The target is a nucleotidyltransferase domain-containing protein from Spirochaetales.

Target sequence: MEDWPVTMRRFLQRRRMQRERTHQELHQRAAAQARDVVELIGQRYRPRRIIQWGSVLHPELFREFSDIDIAVEGITDPELFFRLVGDAEKLTTFPLDIVQLEQIDPAYRALILRKGVVVYECPQ

Starting nanobody, numbered sequentially along the chain: QVQLVESGGGLVQPGGSLRLSCVASGFVSPYGPTNWFRQAPGKEREFVAGVYGKFGSTYYADSVKGRFTVSRDDAKNTVYLQMNSLKPEDTGVYYCKRYDKPYGEDLWGQGTQVTVSS

Predicted structure:
């Protein structure tokens, strides 16, 4: 007859591992959709740079309510940005937040540039 | 299904003001784009203004910049278009649009008429 505390520990460990696997799979889908968004923006709009930031960069923190966070540099025309966002929204089922790097608060811009990853840069 | 309802249109003299509302009747993503379009008789529908994202960034067509202001009240599921210094060329039916991400479709309101005339 197994000891009750040992059986409970095994049960709780299996639940934790299943949750971790579920979150890993969720993050993998978000990362794949984020790459699709970056590819469309780069190909169609040719910004100067695209920066990935936020929870997509941190797989162990990514959850069901987490966003895909992207900054674009070099898209300053409002109508062009509106089209870009509309196209990108159709490529993901996750919440998507795209910011124009030139239009946000300078302190926030600096944080994104420091903590983010450049995932696209238009050849000069 | 989520429905969008515009209101606040009417007849106003040049130089006047109107405030349009776009109310969503169900759950919508709070940060998704909400955009205003207008259509004058015999013309194509054109972009006017919009609001998007966590920080509520706003966007304006050149023809309305400085005269129109978009704002968002997330608690009421409502986006507003404040229209000041109205001109006869602002006349048309104003529509709001959202993309309903869970169902993959564009949502449009039925429109509200704005008429700027002496």
């Amino acid at each position: 007859m197994e000891d009750w505390p040992v059986t409970m520990r095994r049960f709780l460990q299996r639940r934790r591992m299943q949750r971790e696997r579920t979150h890993q799979e969720l993050h993998q889908r978000a990362a794949a959709q984020a790459r699709d968004v970056v590819e469309l923006i780069g190909q169609r709009y040719r910004p100067r740079r695209i920066i990935q930031w936020g929870s997509v960069l941190h797989p162990e923190l990514f959850r069901e309510f987490s966003d895909i966070d992207i900054a674009v540099e070099g898209i300053t025309d409002p109508e062009l940005f509106f089209r870009l966002v509309g196209d990108a929204e159709k490529l993901t089922t996750f919440p998507l937040d795209i910011v124009q790097l030139e239009q946000i608060d300078p302190a926030y811009r600096a944080l994104i540039l420091r903590k983010g990853v450049v995932v696209y840069e238009c050849p000069q | 299904q989520v429905q969008l309802v515009e209101s606040g249109g009417g007849l106003v003299q040049p130089g006047g003001s109107l405030r349009l509302s776009c109310v969503a009747s169900g759950f919508v993503s709070p940060y998704g784009p909400t955009n205003w379009f207008r259509q004058a008789p015999g013309k194509e529908r054109e972009f006017v203004a919009g609001v998007y994202g966590k920080f509520g960034s706003t966007y304006y067509a050149d023809s309305v910049k400085g005269r129109f202001t978009v704002s968002r009240d997330d608690a009421k599921n409502t986006v507003y278009l404040q229209m000041n210094s109205l001109k006869p060329e602002d006349t048309g039916v104003y529509y709001c649009k959202r993309y309903d991400k869970p169902y993959g479709e564009d949502l449009w309101g039925q429109g509200t008429q704005v008429t700027v005339s002496s």

Every structure and binding outcome here comes from prediction rather than measurement.

## Arginine at 52

If Tyr52 to Arg is introduced into the binder, predicted binding weakens sharply. This CDR2 tyrosine rests against the target's Phe81, Val85 and Ile98 and hydrogen bonds to the backbone of Leu96 and Ile98. With arginine, no reliable binding pose emerges, probably because a charged group is a poor match for that hydrophobic patch. The starting design remains the running best.

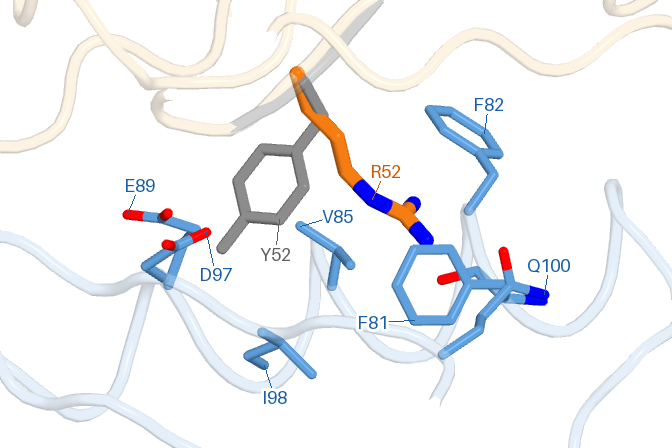
Tyr52 to Arg overlaid on the earlier pose, with the old side chain gray, the new one orange, and target residues including Phe81, Val85 and Ile98 blue. Each close-up shows one of several predicted models, with close polar atoms joined by dashes; the text counts only contacts that most of the models share.

## Isoleucine at 31

Once Tyr31 becomes Ile, the binder is predicted to hold the target more tightly. The CDR1 tyrosine has no consistent partner, whereas isoleucine settles against the target's Pro95. A compact, branched hydrocarbon seems to suit the nonpolar proline ring. Ile31 is carried forward.

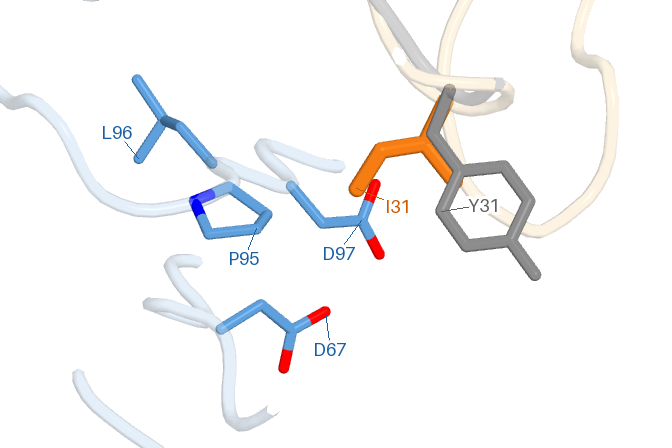
Tyr31 to Ile beside target Asp67, Pro95, Leu96 and Asp97.

## Positions 31, 52, 54 and 55

Predicted affinity after Ile31 to Asp, Tyr52 to Arg, Lys54 to Gly and Phe55 to Trp stands far below that of the running best. The mutant cannot be placed with confidence. Along with replacing the isoleucine, it removes the CDR2 lysine that forms salt bridges with target Asp67 and Asp69, and enlarges the ring that meets target Tyr108. Arg52 is already damaging alone, so we learn little about the other mutations.

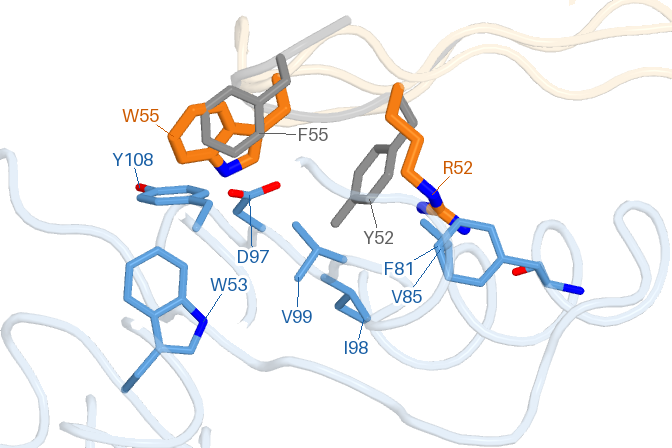
Tyr52 to Arg and Phe55 to Trp overlaid on the earlier pose, near target Phe81, Ile98 and Tyr108.

## Glutamate at 52

If you change Tyr52 to Glu in this binder, predicted binding goes down steeply. The ring that covers target Phe81, Val85 and Ile98 is gone, and no convincing pose remains. Target Asp97 may repel glutamate, but since both charges fare badly here, the simpler inference is that this patch resists burying either.

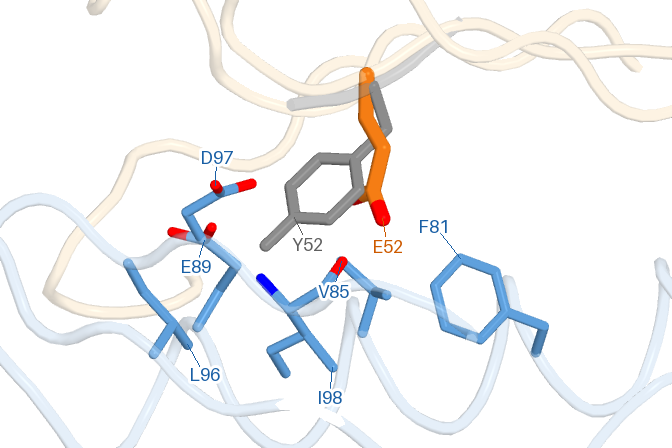
Tyr52 to Glu overlaid on the earlier pose, near target Phe81, Val85, Asp97 and Ile98.

## Positions 35 and 52

Between the running best and the mutant with Asn35 to Met and Tyr52 to Val, the better predicted binder is the running best. In CDR1, Asn35 only grazes target Phe82, while methionine lies against both Glu79 and Phe82. Valine meets target Phe82 and Val85 but cannot supply tyrosine's side-chain hydrogen bonds. The binder also shifts its pose, making the loss hard to assign to either mutation.

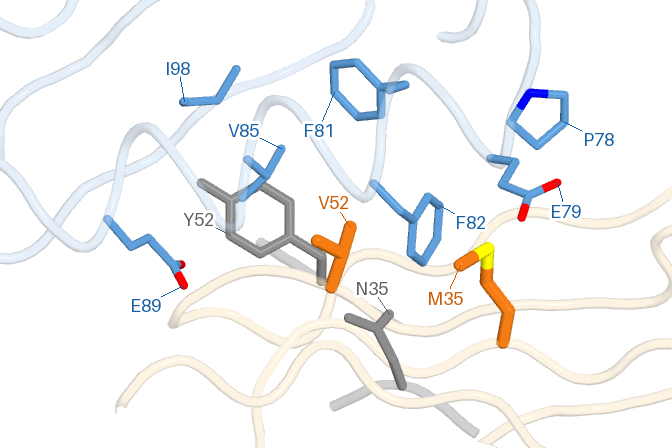
Asn35 to Met and Tyr52 to Val near target Glu79, Phe82 and Val85.

## Positions 33 and 106

If Pro33 to Asp and Asp106 to Phe are introduced, binding is expected to weaken greatly. Pro33 in CDR1 sits against target Val85 and Glu89, and Asp106 in CDR3 brushes target Lys90. The mutant has no dependable pose. Placing an acid beside Glu89 and removing one near Lys90 could both be costly.

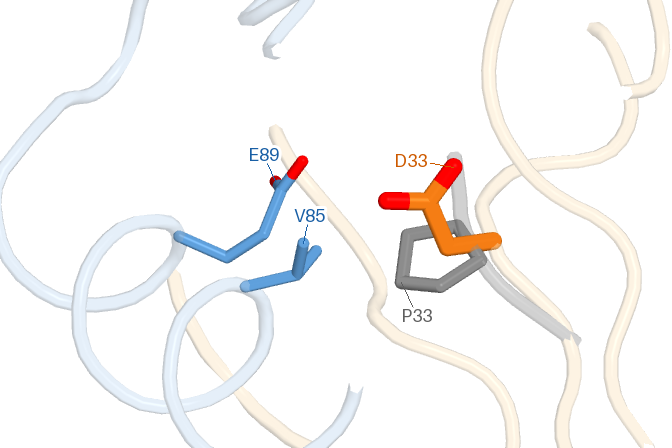
Pro33 to Asp overlaid on the earlier pose, beside target Val85 and Glu89.

## Positions 52, 54 and 101

Once Tyr52 to Trp, Lys54 to Asp and Lys101 to Ser are made, the binder is predicted to bind far more loosely. Its placement becomes uncertain. In the running best, Lys54 pairs with target Asp67 and Asp69, and Lys101 in CDR3 pairs with target Glu89. Removing both positive charges and adding an acid probably clashes with this acidic surface, though the bulkier tryptophan may contribute too.

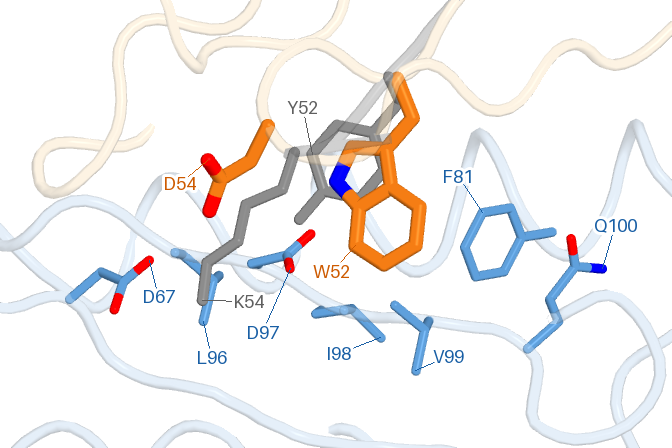
Tyr52 to Trp and Lys54 to Asp overlaid on the earlier pose, near target Asp67, Phe81 and Asp97.

## Positions 52, 101 and 106

Computed affinity after Tyr52 to Asn, Lys101 to Arg and Asp106 to Glu falls far below that of the running best. No trustworthy pose is found. The two CDR3 mutations preserve their charges near target Glu89 and Lys90, so suspicion falls on the small, polar asparagine facing the hydrophobic patch. This combination cannot confirm that.

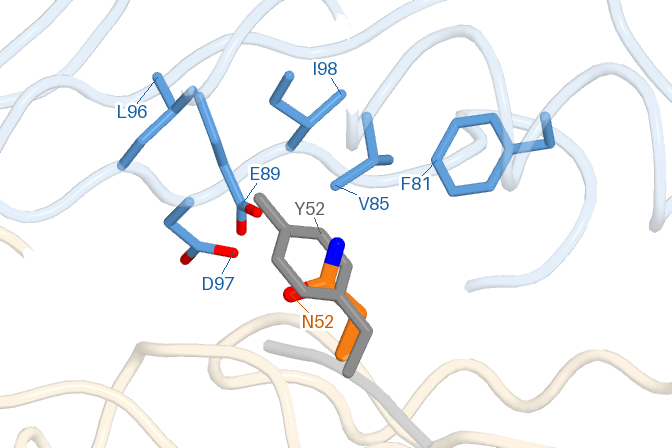
Tyr52 to Asn near target Phe81, Val85 and Ile98.

## Positions 52, 57 and 58

If you make Tyr52 to Val, Ser57 to Leu and Thr58 to Ala, predicted binding goes up substantially. Neither Ser57 nor Thr58 has a steady contact, but Leu57 now leans on target Gln103, and the backbone of Ala58 hydrogen bonds to it. Val52 gives up the tyrosine's contacts for target Phe82.

Elsewhere, binder Pro33 reaches target Phe82 as binder Phe37 leaves it, Lys54 adds a salt bridge to target Asp97, and Tyr59 meets target Gln100. Val52 is part of a losing mutant when paired with Met35, so its company appears to matter. Tyrosine is evidently replaceable, and all three CDR2 mutations are kept.

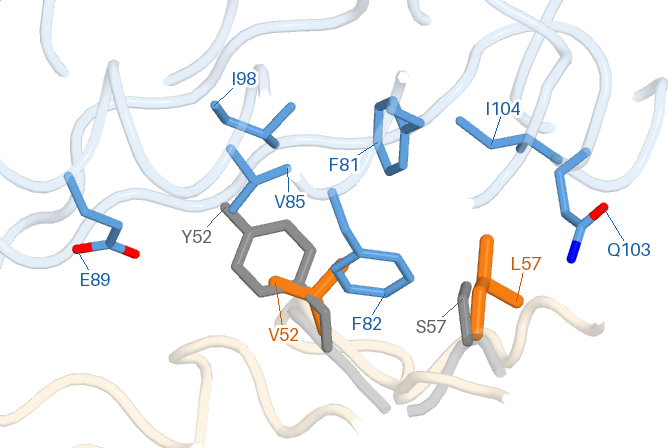
Tyr52 to Val and Ser57 to Leu near target Phe82, Gln103 and Ile104.

## Positions 33, 52 and 53

Of the running best and the mutant carrying Pro33 to Glu, Val52 to Pro and Gly53 to Lys, the prediction favors the running best by far. Binder Pro33 and Val52 both touch target Phe82, and Gly53 skims target Asp97 and Ile98. The mutant finds no clear pose. Glutamate may be repelled by target Glu89, while adding a proline and removing a glycine could distort CDR2.

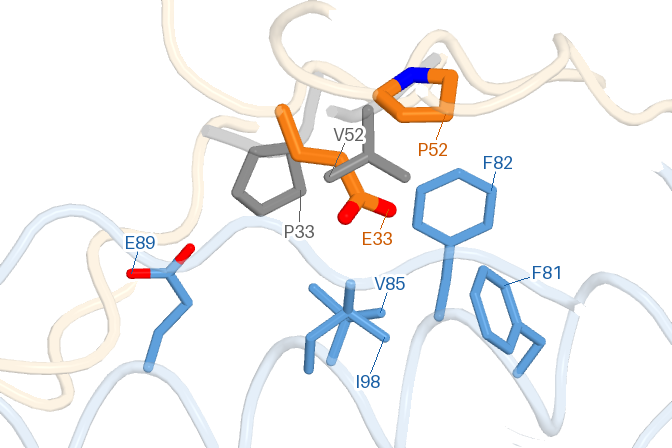
Pro33 to Glu and Val52 to Pro overlaid on the earlier pose, near target Phe82, Val85 and Glu89.

## Positions 50 and 51

If Gly50 to Asp and Val51 to Tyr are introduced, modelled binding weakens severely. Both original CDR2 residues lie at the edge of contact with target Phe82, and the mutant cannot be reliably positioned. Burying aspartate against that ring would probably be expensive, and the large tyrosine might disturb the binder's own packing.

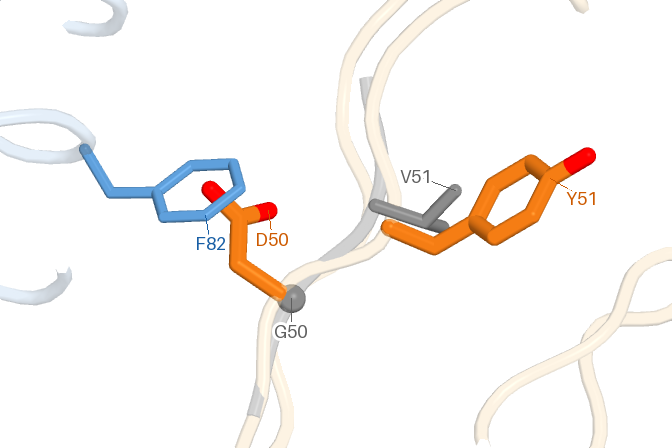
Gly50 to Asp and Val51 to Tyr overlaid on the earlier pose, beside target Phe82.

## Positions 29, 32, 33 and 102

Once Ser29 to Leu, Gly32 to Gln, Pro33 to Ala and Pro102 to Arg are made, the binder is predicted to bind about as before. In CDR1, Leu29 picks up target Pro95 and the Ala33 backbone hydrogen bonds to target Glu89, which Gln32 only brushes. Position 102 in CDR3 stays out of steady contact. Gains may be offset by losses, including Val52's contact with target Phe82 and Tyr59's with target Pro78. The running best is unchanged.

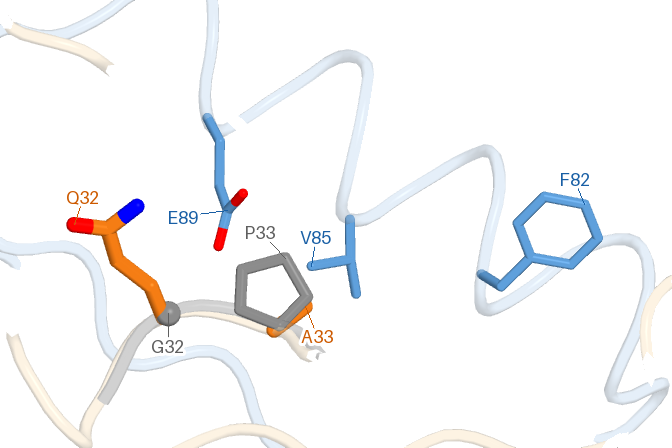
Pro33 to Ala and Gly32 to Gln near target Phe82, Val85 and Glu89.

## Positions 59 and 99

Expected affinity after Tyr59 to Trp and Tyr99 to Met stands far below that of the running best. Tyr59 in CDR2 nestles among target Pro78, Phe81, Phe82, Gln100 and Gln103, hydrogen bonding to the Gln100 backbone. Tyr99 in CDR3 lies along target Glu89 and Lys90. Without them the pose is uncertain. Tryptophan may fit the first site poorly, and methionine offers no flat ring for the second.

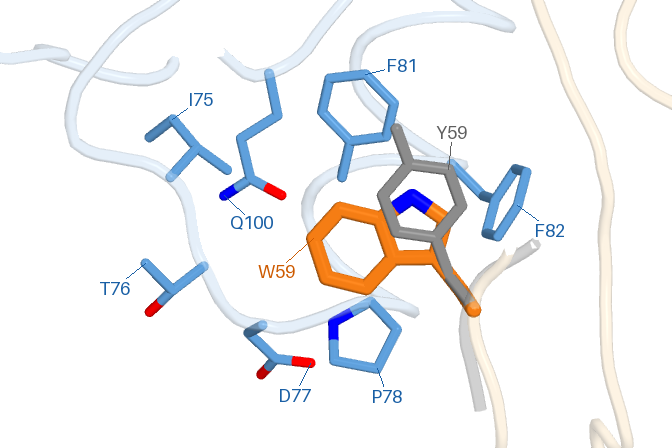
Tyr59 to Trp among target Pro78, Phe81, Phe82 and Gln100.

## Positions 33, 55, 56 and 102

If you make Pro33 to Ala, Phe55 to Leu, Gly56 to Ala and Pro102 to Arg, computed binding goes up. Phe55 has no stable partner by this stage, whereas leucine reaches target Tyr108. Ala33 keeps contact with target Phe82 and forms a backbone hydrogen bond to Glu89, plausibly through the amide hydrogen that proline lacks. Ala56 and Arg102 make no lasting contacts.

Binder Asp106 gains a salt bridge to target Lys90, while Lys101 loses its bonds to target Glu89 and Phe94. Ala33 and Arg102 also appear in the earlier neutral mutant, which hints at a role for the CDR2 changes without isolating it. All four join the running best.

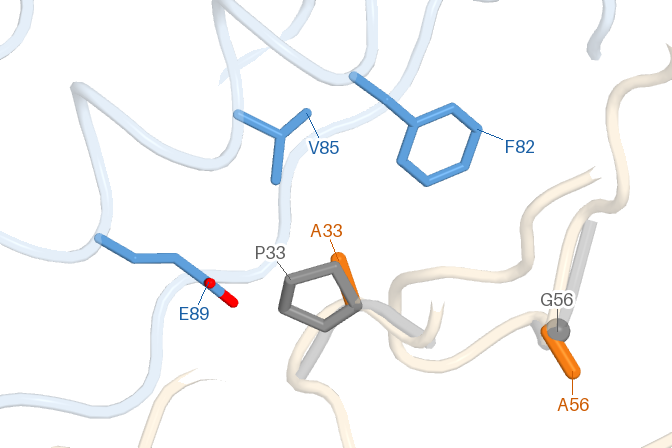
Pro33 to Ala and Gly56 to Ala, with target Phe82, Val85 and Glu89.

## Positions 30 and 32

Between the running best and the mutant with Pro30 to Gly and Gly32 to Gln, neither is the clearly better predicted binder. Position 30 stays out of contact, while Gln32 rests on target Glu89. Around target Phe82, binder Phe37 gains contact as Ala33, Asn35 and Val52 lose it. The exchange appears roughly even, and these CDR1 mutations are left behind.

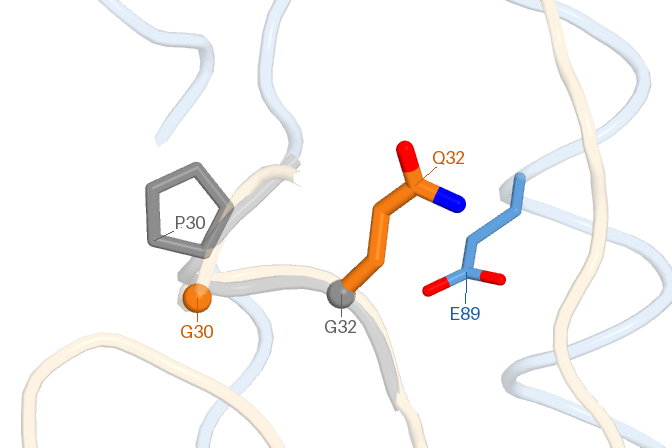
Gly32 to Gln and Pro30 to Gly, with target Glu89.

## Tryptophans at 55 and 99

If Leu55 to Trp and Tyr99 to Trp are introduced, binding is predicted to weaken. Trp55 keeps target Tyr108 and adds Val99, Trp99 keeps target Glu89 and Lys90, and binder Lys101 regains a hydrogen bond to the backbone of target Phe94. These contacts do not explain the decline. Both mutations are dropped.

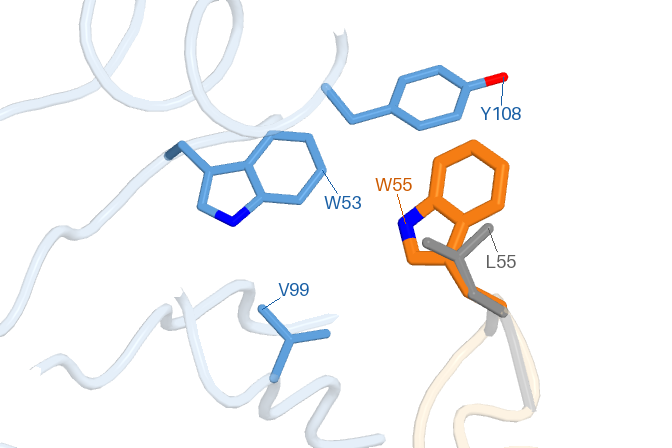
Leu55 to Trp beside target Trp53, Val99 and Tyr108.

## Positions 50 and 103

Once Gly50 to Leu and Tyr103 to Ser are made, the binder is expected to grip the target more tightly. Glycine hardly reaches target Phe82, but leucine presses against both Phe81 and Phe82. Binder Phe37 returns to Phe82 as binder residues 33, 35 and 52 let go. Filling space beside the two rings is a plausible benefit, although Ser103 in CDR3, which like the tyrosine has no steady contact, could help indirectly. Both are carried forward.

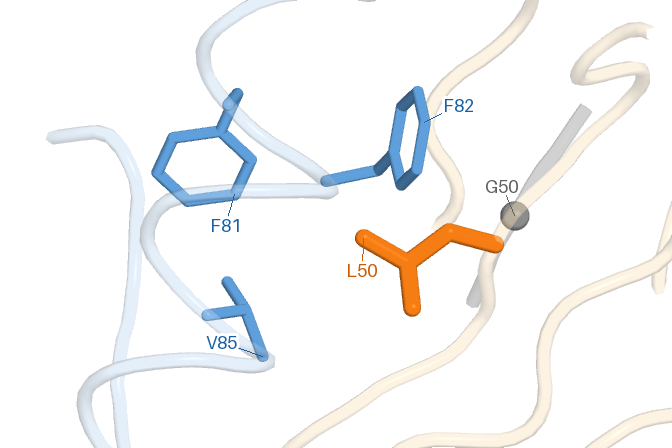
Gly50 to Leu beside target Phe81, Phe82 and Val85.

## Positions 53, 54, 99 and 101

Predicted affinity after Gly53 to Glu, Lys54 to Leu, Tyr99 to His and Lys101 to Phe stands far below that of the running best. The mutant has no credible pose. It puts an acid near target Asp97, removes the salt bridges to Asp67 and Asp69, and shrinks the ring lying on target Glu89 and Lys90. It also replaces Lys101, which now hydrogen bonds to the target backbone at Glu89 and Thr92. A poorer charge match is a likely cause, but no single mutation is isolated.

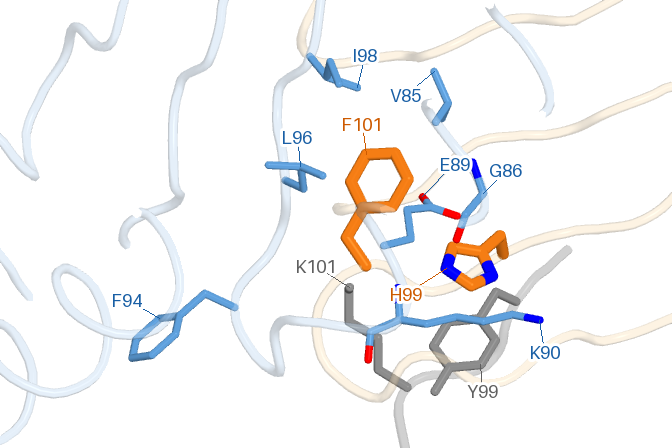
Lys101 to Phe and Tyr99 to His overlaid on the earlier pose, near target Glu89, Lys90 and Phe94.

## What this target wants

The overall best is the mutant that adds Leu50 and Ser103, with predicted binding far better than at the start. It also inherits Ile31, Ala33, Val52, Leu55, Ala56, Leu57, Ala58 and Arg102.

Final sequence: QVQLVESGGGLVQPGGSLRLSCVASGFVSPIGATNWFRQAPGKEREFVALVVGKLALAYYADSVKGRFTVSRDDAKNTVYLQMNSLKPEDTGVYYCKRYDKRSGEDLWGQGTQVTVSS

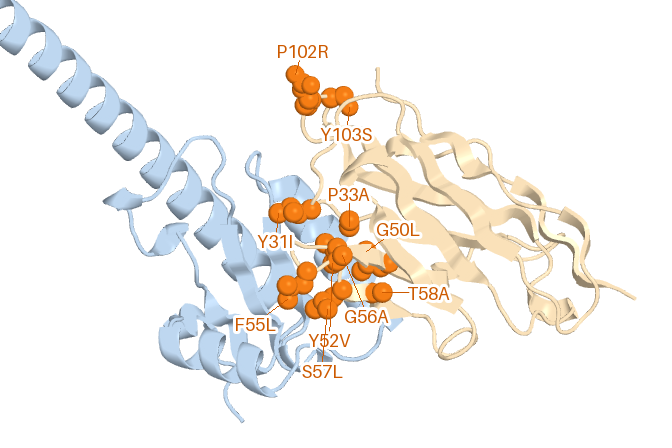
The final complex, with the target pale blue, the binder pale orange, and side chains that differ from the start as orange spheres.

The predictions favor a hydrophobic cover for target Phe81 and Phe82, supplied by the binder's framework residues Phe37 and Phe47 together with Leu50 and Tyr59. Around it, they favor medium-sized aliphatic side chains: Ile31 on target Pro95, Leu55 on target Tyr108 and Leu57 on target Val99. Only Ile31 shows its benefit as a single mutation.

The favored polar contacts match the target's charges and backbone. Lys54 pairs with target Asp67 and Asp69, Asp106 pairs with target Lys90, and Lys101 and Tyr59 hydrogen bond to the target's main chain. Tyr99 lies across target Glu89 and Lys90, while the small Ala33 and Ala58 use their own backbones to bond with target Glu89 and Gln103.

The predictions disfavor either charge at binder position 52. On the less direct evidence of combined mutations, they also disfavor acids at 33, 50, 53 or 54, losing the lysines at 54 and 101, and enlarging 55, 59 or 99 to tryptophan.